The surface this nanobody covers on the DNA mismatch repair protein MutT, from Actinomycetota, is built largely from loops and strands, with acidic side chains contributed by neighboring helices. The structures and binding effects described here are all predicted by computation, and none has been measured.

Target sequence: MSPSLNLRTAGLKLYSRLPSVVTQRAVRIAMPSFTLGVMPVISRPDGRVLLVRHSYMAGWGFPGGLVNRRERPEVAVARETREEVGLRIELIGEPAVTVDPFKQVIRVIYPAVPASGVDPMAARPASEEIIEVKWFDPKQLPSLAPEAREALATLERARGGYR

Starting nanobody: QVKLQESGGGLVQPGESLTLSCAVSVRLFIGSVLGWYRQAPGKQREMVASINFSGITKYLDSVKGRFTVSRDNTKNTVKLQMNSLKPEDTAIYYCNANILRRHGSVNYWGQGTQVTVSS

Here is the predicted structure of the unmutated complex.
Amino acid sequence: MSPSLNLRTAGLKLYSRLPSVVTQRAVRIAMPSFTLGVMPVISRPDGRVLLVRHSYMAGWGFPGGLVNRRERPEVAVARETREEVGLRIELIGEPAVTVDPFKQVIRVIYPAVPASGVDPMAARPASEEIIEVKWFDPKQLPSLAPEAREALATLERARGGYR
Amino acid sequence: QVKLQESGGGLVQPGESLTLSCAVSVRLFIGSVLGWYRQAPGKQREMVASINFSGITKYLDSVKGRFTVSRDNTKNTVKLQMNSLKPEDTAIYYCNANILRRHGSVNYWGQGTQVTVSS
């Protein structure tokens, strides 16, 4: 039996005994990281979508934000919507994903509706950064911020191939 | 308030080197891109170099091999090492920070620093 085979076997046994926390940390250090954001595309029954204006950006966008540590994206999107416009939402259908590899940003785009029993017209600015909140006909959208334009197009493509 | 403070411009002879530096007044995270743009008289502002949070770079073709962009994520600074300078590199150089905010990414600009390479 060769000595190199015995050394390889010993190395594999040692590696397999490491706690998963240690091996997961090594992978995290060696692999690229991304910031995770979320955006809801909230529709009323008449098809109008909710848009906001932020104090620091030109154009209209969707509510949303970044996912906190130890937070699931679907929880984050509901939390951000409540914080920004005071609206409870229900997620529907399949989300879409956008990736900007150079910026290292992933966004999850959630189709949503106002939660059962919620008045859609109660949506209003609910944080200092929100200047304006309005419902728009998707056929007559205002000027959109670039990320909102991309999100809407990506969601449409994910649902495309059906009418 | 996000502020960008540039330094290091000046007048040099062809073939010489300059280092531009820019400090960003807020802490930067993954999703931020730092870079340098320039604008020569009568021309549109153009991207010279950019660098993402992980250190991946992009360059204008005419400066590739001569210019090197780098960033220090602990000091929130971006630097442009400009070697083998040519008269056509004469321009106002602007620091740029593209910073991820809740709603999307926002561009912030420095005041500009003049680089002049004598002909």

Residues are numbered sequentially along each chain, without an antibody numbering scheme. At the start, the binder's CDR1 and CDR2 gather around the target's F102, K103 and Q104, while CDR3 reaches across to the target's H54, Y56 and E80. Each mutant carries replacements in the binder and is compared with the template, the best design up to that point.

H103W, in CDR3, comes out far behind in the prediction. The binder's histidine packs against the target's H54 and hydrogen-bonds to it, while its backbone bonds to the target's Y56. With tryptophan, no reliable binding arrangement emerges. The larger ring may not fit here, and the starting design remains the template.

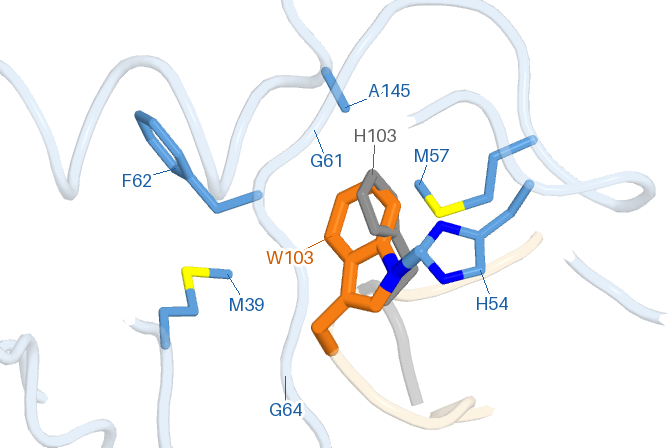
H103W beside the target's H54, M57 and F62, with the old side chain in gray, the new one in orange and target residues in blue. Throughout, dashed lines are the polar contacts of just the one model drawn; the description keeps to bonds found in a majority of the models.

With H103V, predicted affinity is higher. Valine gives up the hydrogen bond to the target's H54 but still packs against it, adds contact with the target's G64 and keeps the backbone bond to Y56. Next door, the binder's R102 gains salt bridges to the target's E83 and E84. A compact nonpolar group seems to suit this spot better than either ring, and the mutant becomes the template.

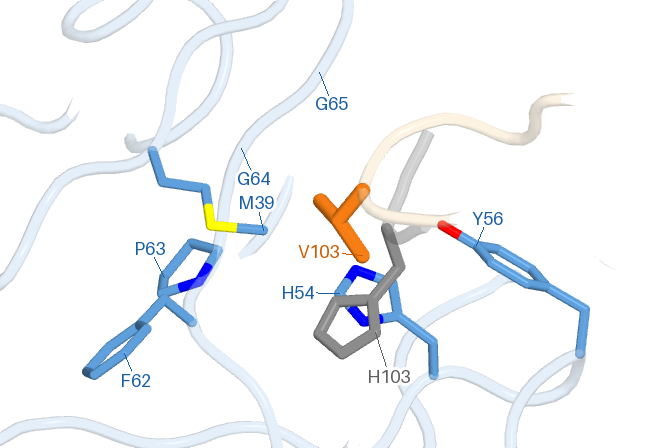
H103V among the target's H54, Y56 and G64.

R101G, also in CDR3, is computed to be strongly unfavorable. In the template, this arginine lies against the target's Y56 and forms a salt bridge with its E129. Glycine can do neither, and the mutant has no convincing placement on the target. Added loop flexibility may compound the loss, and R101 stays.

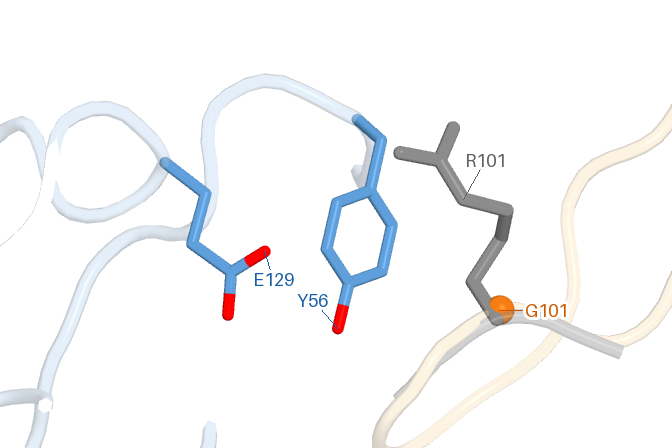
R101G with the target's Y56 and E129.

G31T in CDR1 and L100F in CDR3 together come out behind in the prediction. Threonine packs on the target's T35 and V105 but lacks the glycine's backbone hydrogen bond to the target's K103. Phenylalanine keeps the leucine's contact with V105 and trades T35 for the target's L66. The binder's S105 gains a bond to K103, while its I30 loses a backbone bond to T35 and its R102 loses the E83 salt bridge. Extra bulk may displace CDR1, though neither replacement can be blamed alone. Both are dropped.

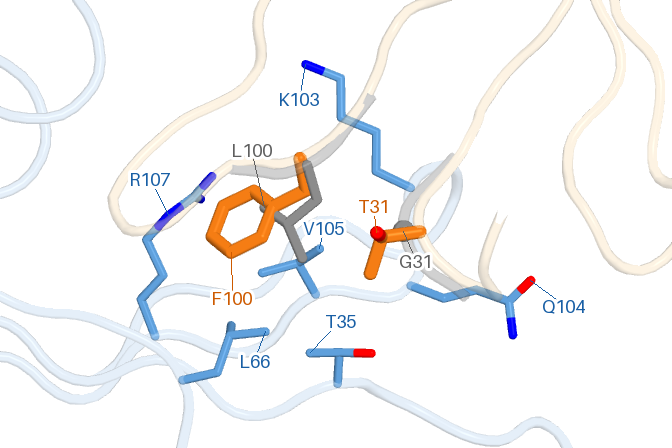
G31T and L100F near the target's T35, L66, K103 and V105.

I30V, in CDR1, comes out ahead in the prediction. Like isoleucine, valine packs on the target's S33, F34 and Q104 and makes a backbone hydrogen bond to its T35. What is new lies in CDR2, where the backbone of the binder's F53 now bonds to Q104. Removing one carbon may let the neighboring loops settle more closely, and the template now carries V30.

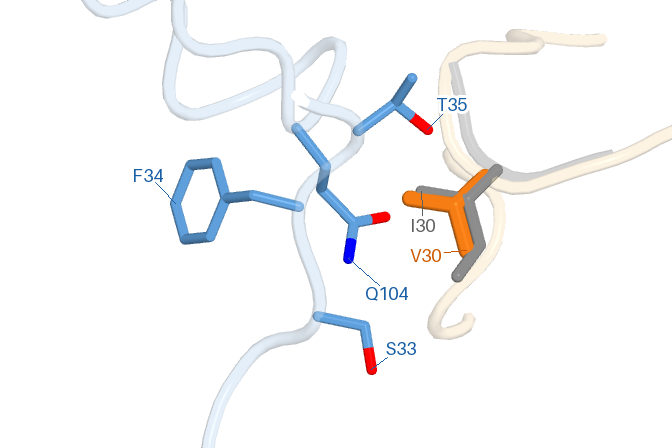
I30V against the target's S33, F34, T35 and Q104.

Predicted affinity is much lower for R102Y in CDR3. In the current template, the arginine forms salt bridges with the target's E80 and E129 and a backbone bond to its Y56, despite lying near the like charge of the target's R79. The tyrosine mutant finds no dependable position on the target. A rigid, neutral ring is probably a poor substitute for a flexible cation among these glutamates, so the template is unchanged.

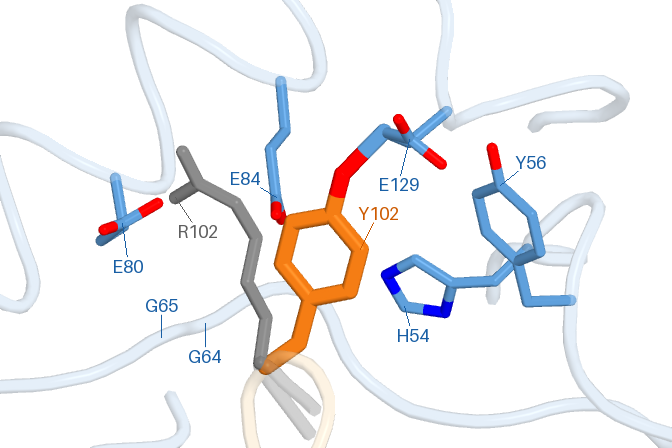
R102Y with the target's Y56, E80, E84 and E129.

N52R, in CDR2, falls far behind in the prediction. The asparagine both packs on the target's F102 and hydrogen-bonds to that residue's backbone. With arginine, the complex cannot be modelled with confidence. The longer side chain plausibly overshoots a bond that asparagine is the right length to make, and it is not kept.

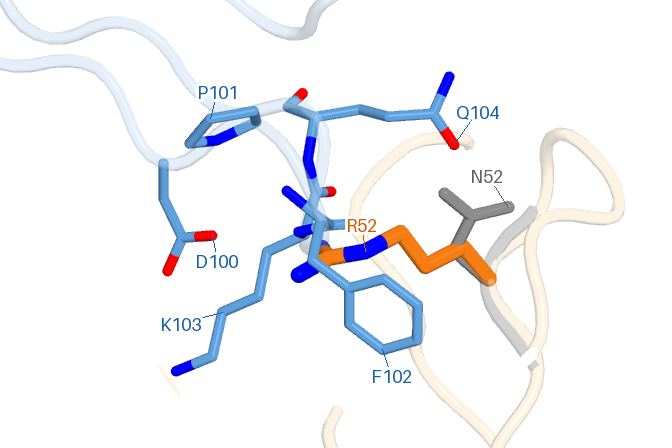
N52R laid onto the template's pose, beside the target's P101, F102, K103 and Q104.

S50R leaves predicted affinity about the same. Serine at this CDR2 position packs on the target's F102, and so does arginine. The binder's N98 also recovers a hydrogen bond to the target's K103 that the starting design has. There appears to be room for a long side chain but no net benefit, so the template keeps serine.

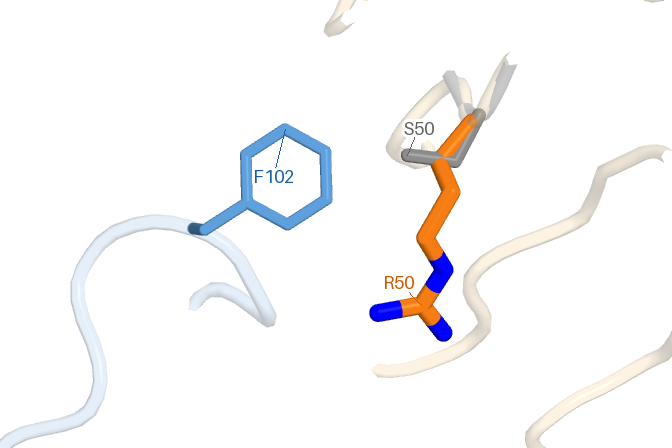
S50R next to the target's F102.

S50G is computed to be unfavorable. Glycine only grazes the target's F102, where both serine and arginine pack against it, which suggests that this position needs some side chain to cover the ring. The bond from the binder's N98 to the target's K103 appears again without making up the difference. Serine is retained.

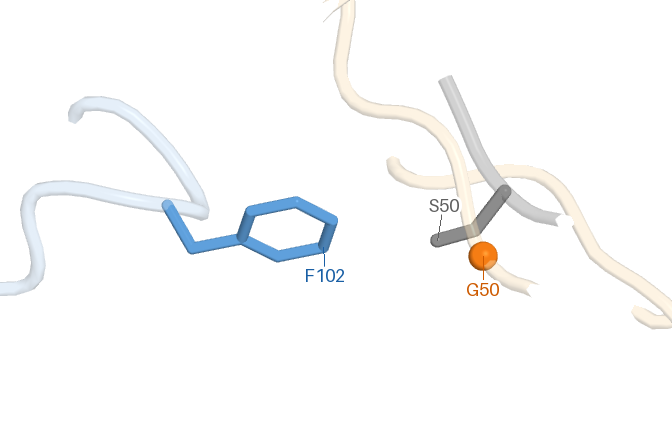
S50G and the target's F102.

Combining G31L with R102Y gives much lower predicted affinity. No trustworthy pose remains to show what becomes of the glycine's backbone bond to the target's K103 or the arginine's salt bridges to the target's E80 and E129. Since R102Y alone has a similar effect, this mutant says little about leucine at binder position 31. Neither replacement is carried forward.

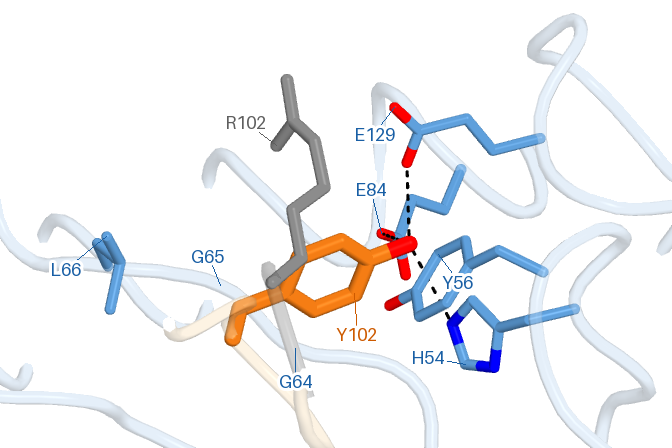
R102Y in the double mutant, near the target's Y56, E84 and E129.

S105A, in CDR3, comes out behind in the prediction. Serine and alanine both hydrogen-bond to the target's E147 through their backbone, and the mutant again shows the bond from the binder's N98 to the target's K103. The contacts do not explain the decline. The hydroxyl may help shape or solvate the loop, and it stays in the template.

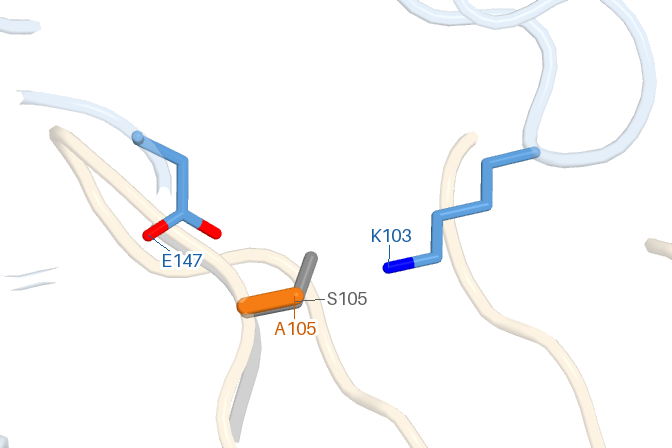
S105A with the target's K103 and E147.

The pair S50G and N52S is computed to be strongly unfavorable. Both positions now make only glancing contact with the target's F102, and the asparagine's bond to its backbone is gone. The binder's F53 also loses its backbone bond to the target's Q104, although N98 regains its bond to K103. The drop exceeds that of S50G alone, suggesting that serine is too short to do the asparagine's job. The template is unchanged.

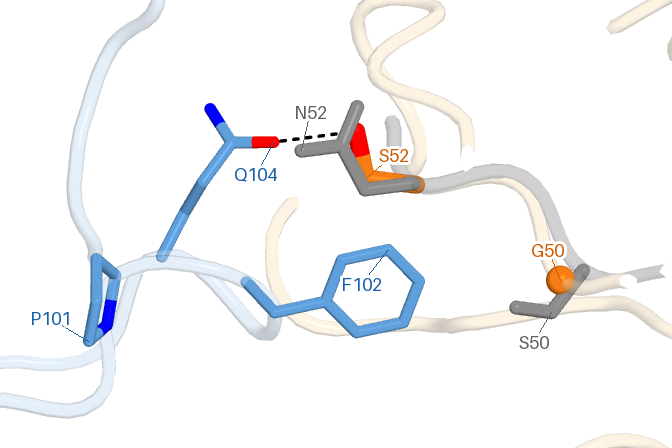
S50G and N52S around the target's P101, F102 and Q104.

For V103D, predicted affinity is far lower. The template's valine packs on the target's H54, Y56 and G64 and keeps its backbone bond to Y56, whereas the aspartate mutant yields no credible complex. Aspartate is close to valine in size, so the likely cost is burying a negative charge near an already acidic patch. Valine remains.

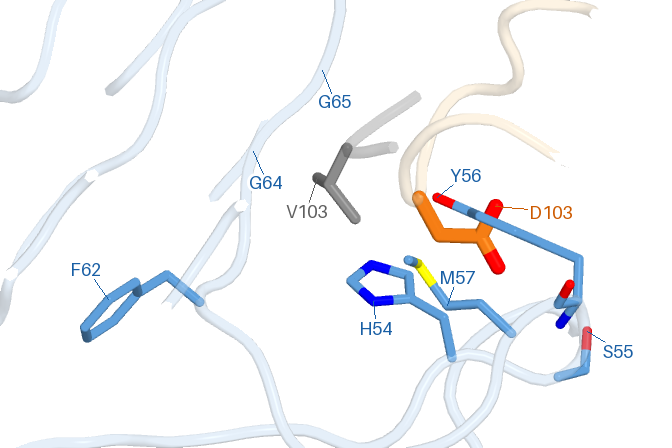
V103D laid onto the template's pose, among the target's H54, Y56 and G64.

F53Y and R102K together come out ahead in the prediction. Tyrosine keeps the phenylalanine's backbone bond to the target's Q104, with no new contact. Lysine retains the salt bridge to the target's E80 and packs on G65 and E80. It gives up the arginine's links to the target's Y56 and E129, but also no longer sits near the target's R79. Keeping a positive charge while easing that repulsion could explain the gain, though neither replacement is tested alone. Both enter the template.

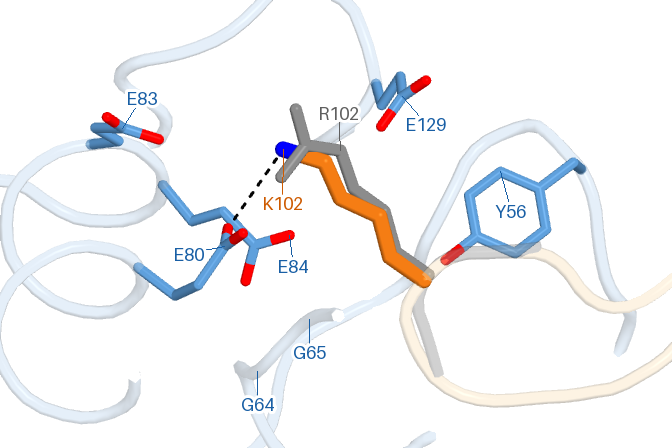
R102K in the double mutant, near the target's G65, E80 and E129.

I56G, in CDR2, is computed to be roughly neutral. Isoleucine packs on the target's F102, and glycine scarcely reaches it. This part of the cover over the ring seems more dispensable than the part at binder position 50, for reasons the contacts do not reveal. With nothing gained, isoleucine stays.

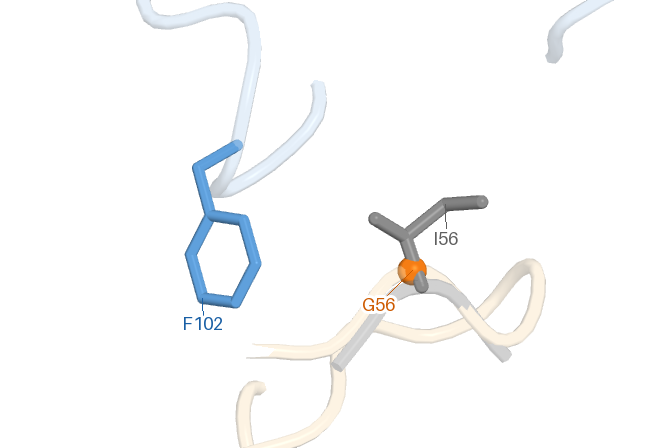
I56G beside the target's F102.

Predicted affinity is lower with S54R in CDR2. The serine hydrogen-bonds to the target's Q104 through both backbone and side chain. Arginine instead packs on Q104 and the target's P32 and bonds to the backbone of the target's M31. The binder's N98 regains its bond to K103, but its V30 loses packing on the target's F34 and Q104 and the backbone bond to T35. The long side chain appears to win its new contacts at the expense of CDR1, and it is not adopted.

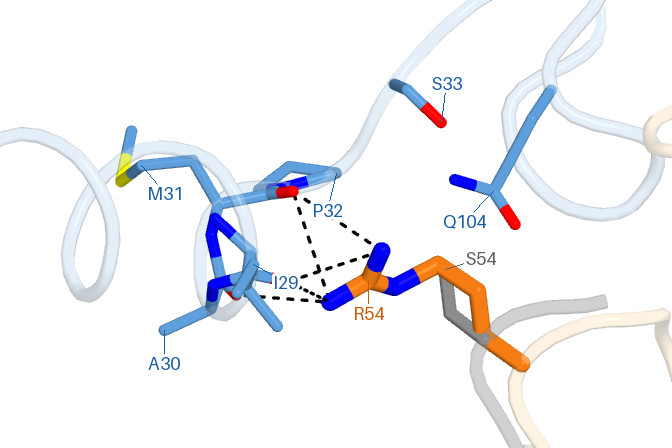
S54R with the target's M31, P32 and Q104.

S32D, in CDR1, is computed to be favorable. The serine only brushes the target's K103, and the aspartate has no persistent contact with the target, so direct contacts do not account for the improvement. Longer-range attraction to that lysine or an effect on loop shape is possible. This mutant becomes the template.

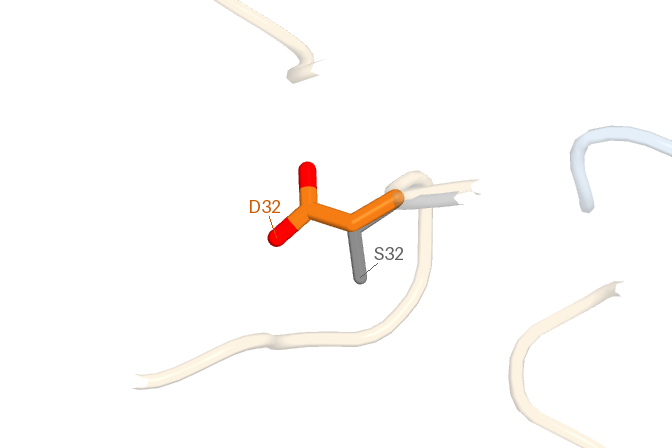
S32D, with no target residue close enough to be drawn.

The best design overall carries I30V, S32D, F53Y, R102K and H103V. It comes out far ahead of the starting nanobody in the prediction, and its interface is modelled with confidence.

Final nanobody: QVKLQESGGGLVQPGESLTLSCAVSVRLFVGDVLGWYRQAPGKQREMVASINYSGITKYLDSVKGRFTVSRDNTKNTVKLQMNSLKPEDTAIYYCNANILRKVGSVNYWGQGTQVTVSS

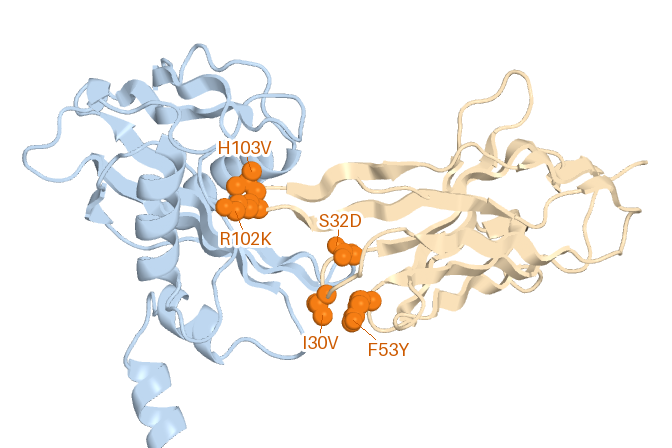
The final complex, with the target in pale blue, the binder in pale orange and the side chains that differ from the start as orange spheres.

The predictions favor a binder that holds two parts of this target. At the target's F102, K103 and Q104, they favor short polar side chains and close backbone bonding. Binder position 52 does best with asparagine, 54 with serine and 30 with valine, while 50 needs more than glycine and 56 is tolerant. Aspartate at 32 is preferred without a clear structural reason. G31 and L100 are reasonable to keep, although neither is changed in isolation.

Around the target's H54, Y56, E80 and E129, the predictions favor a compact nonpolar residue at binder position 103, preceded by two flexible cations: arginine at 101 for Y56 and E129, and lysine or arginine at 102 for E80. Serine is preferred to alanine at binder position 105, beside the target's E147. The largest predicted losses, and so the changes to avoid, come from putting tryptophan or aspartate at 103, replacing R101 with glycine or the cation at 102 with tyrosine, and swapping N52 for arginine or, alongside S50G, for serine.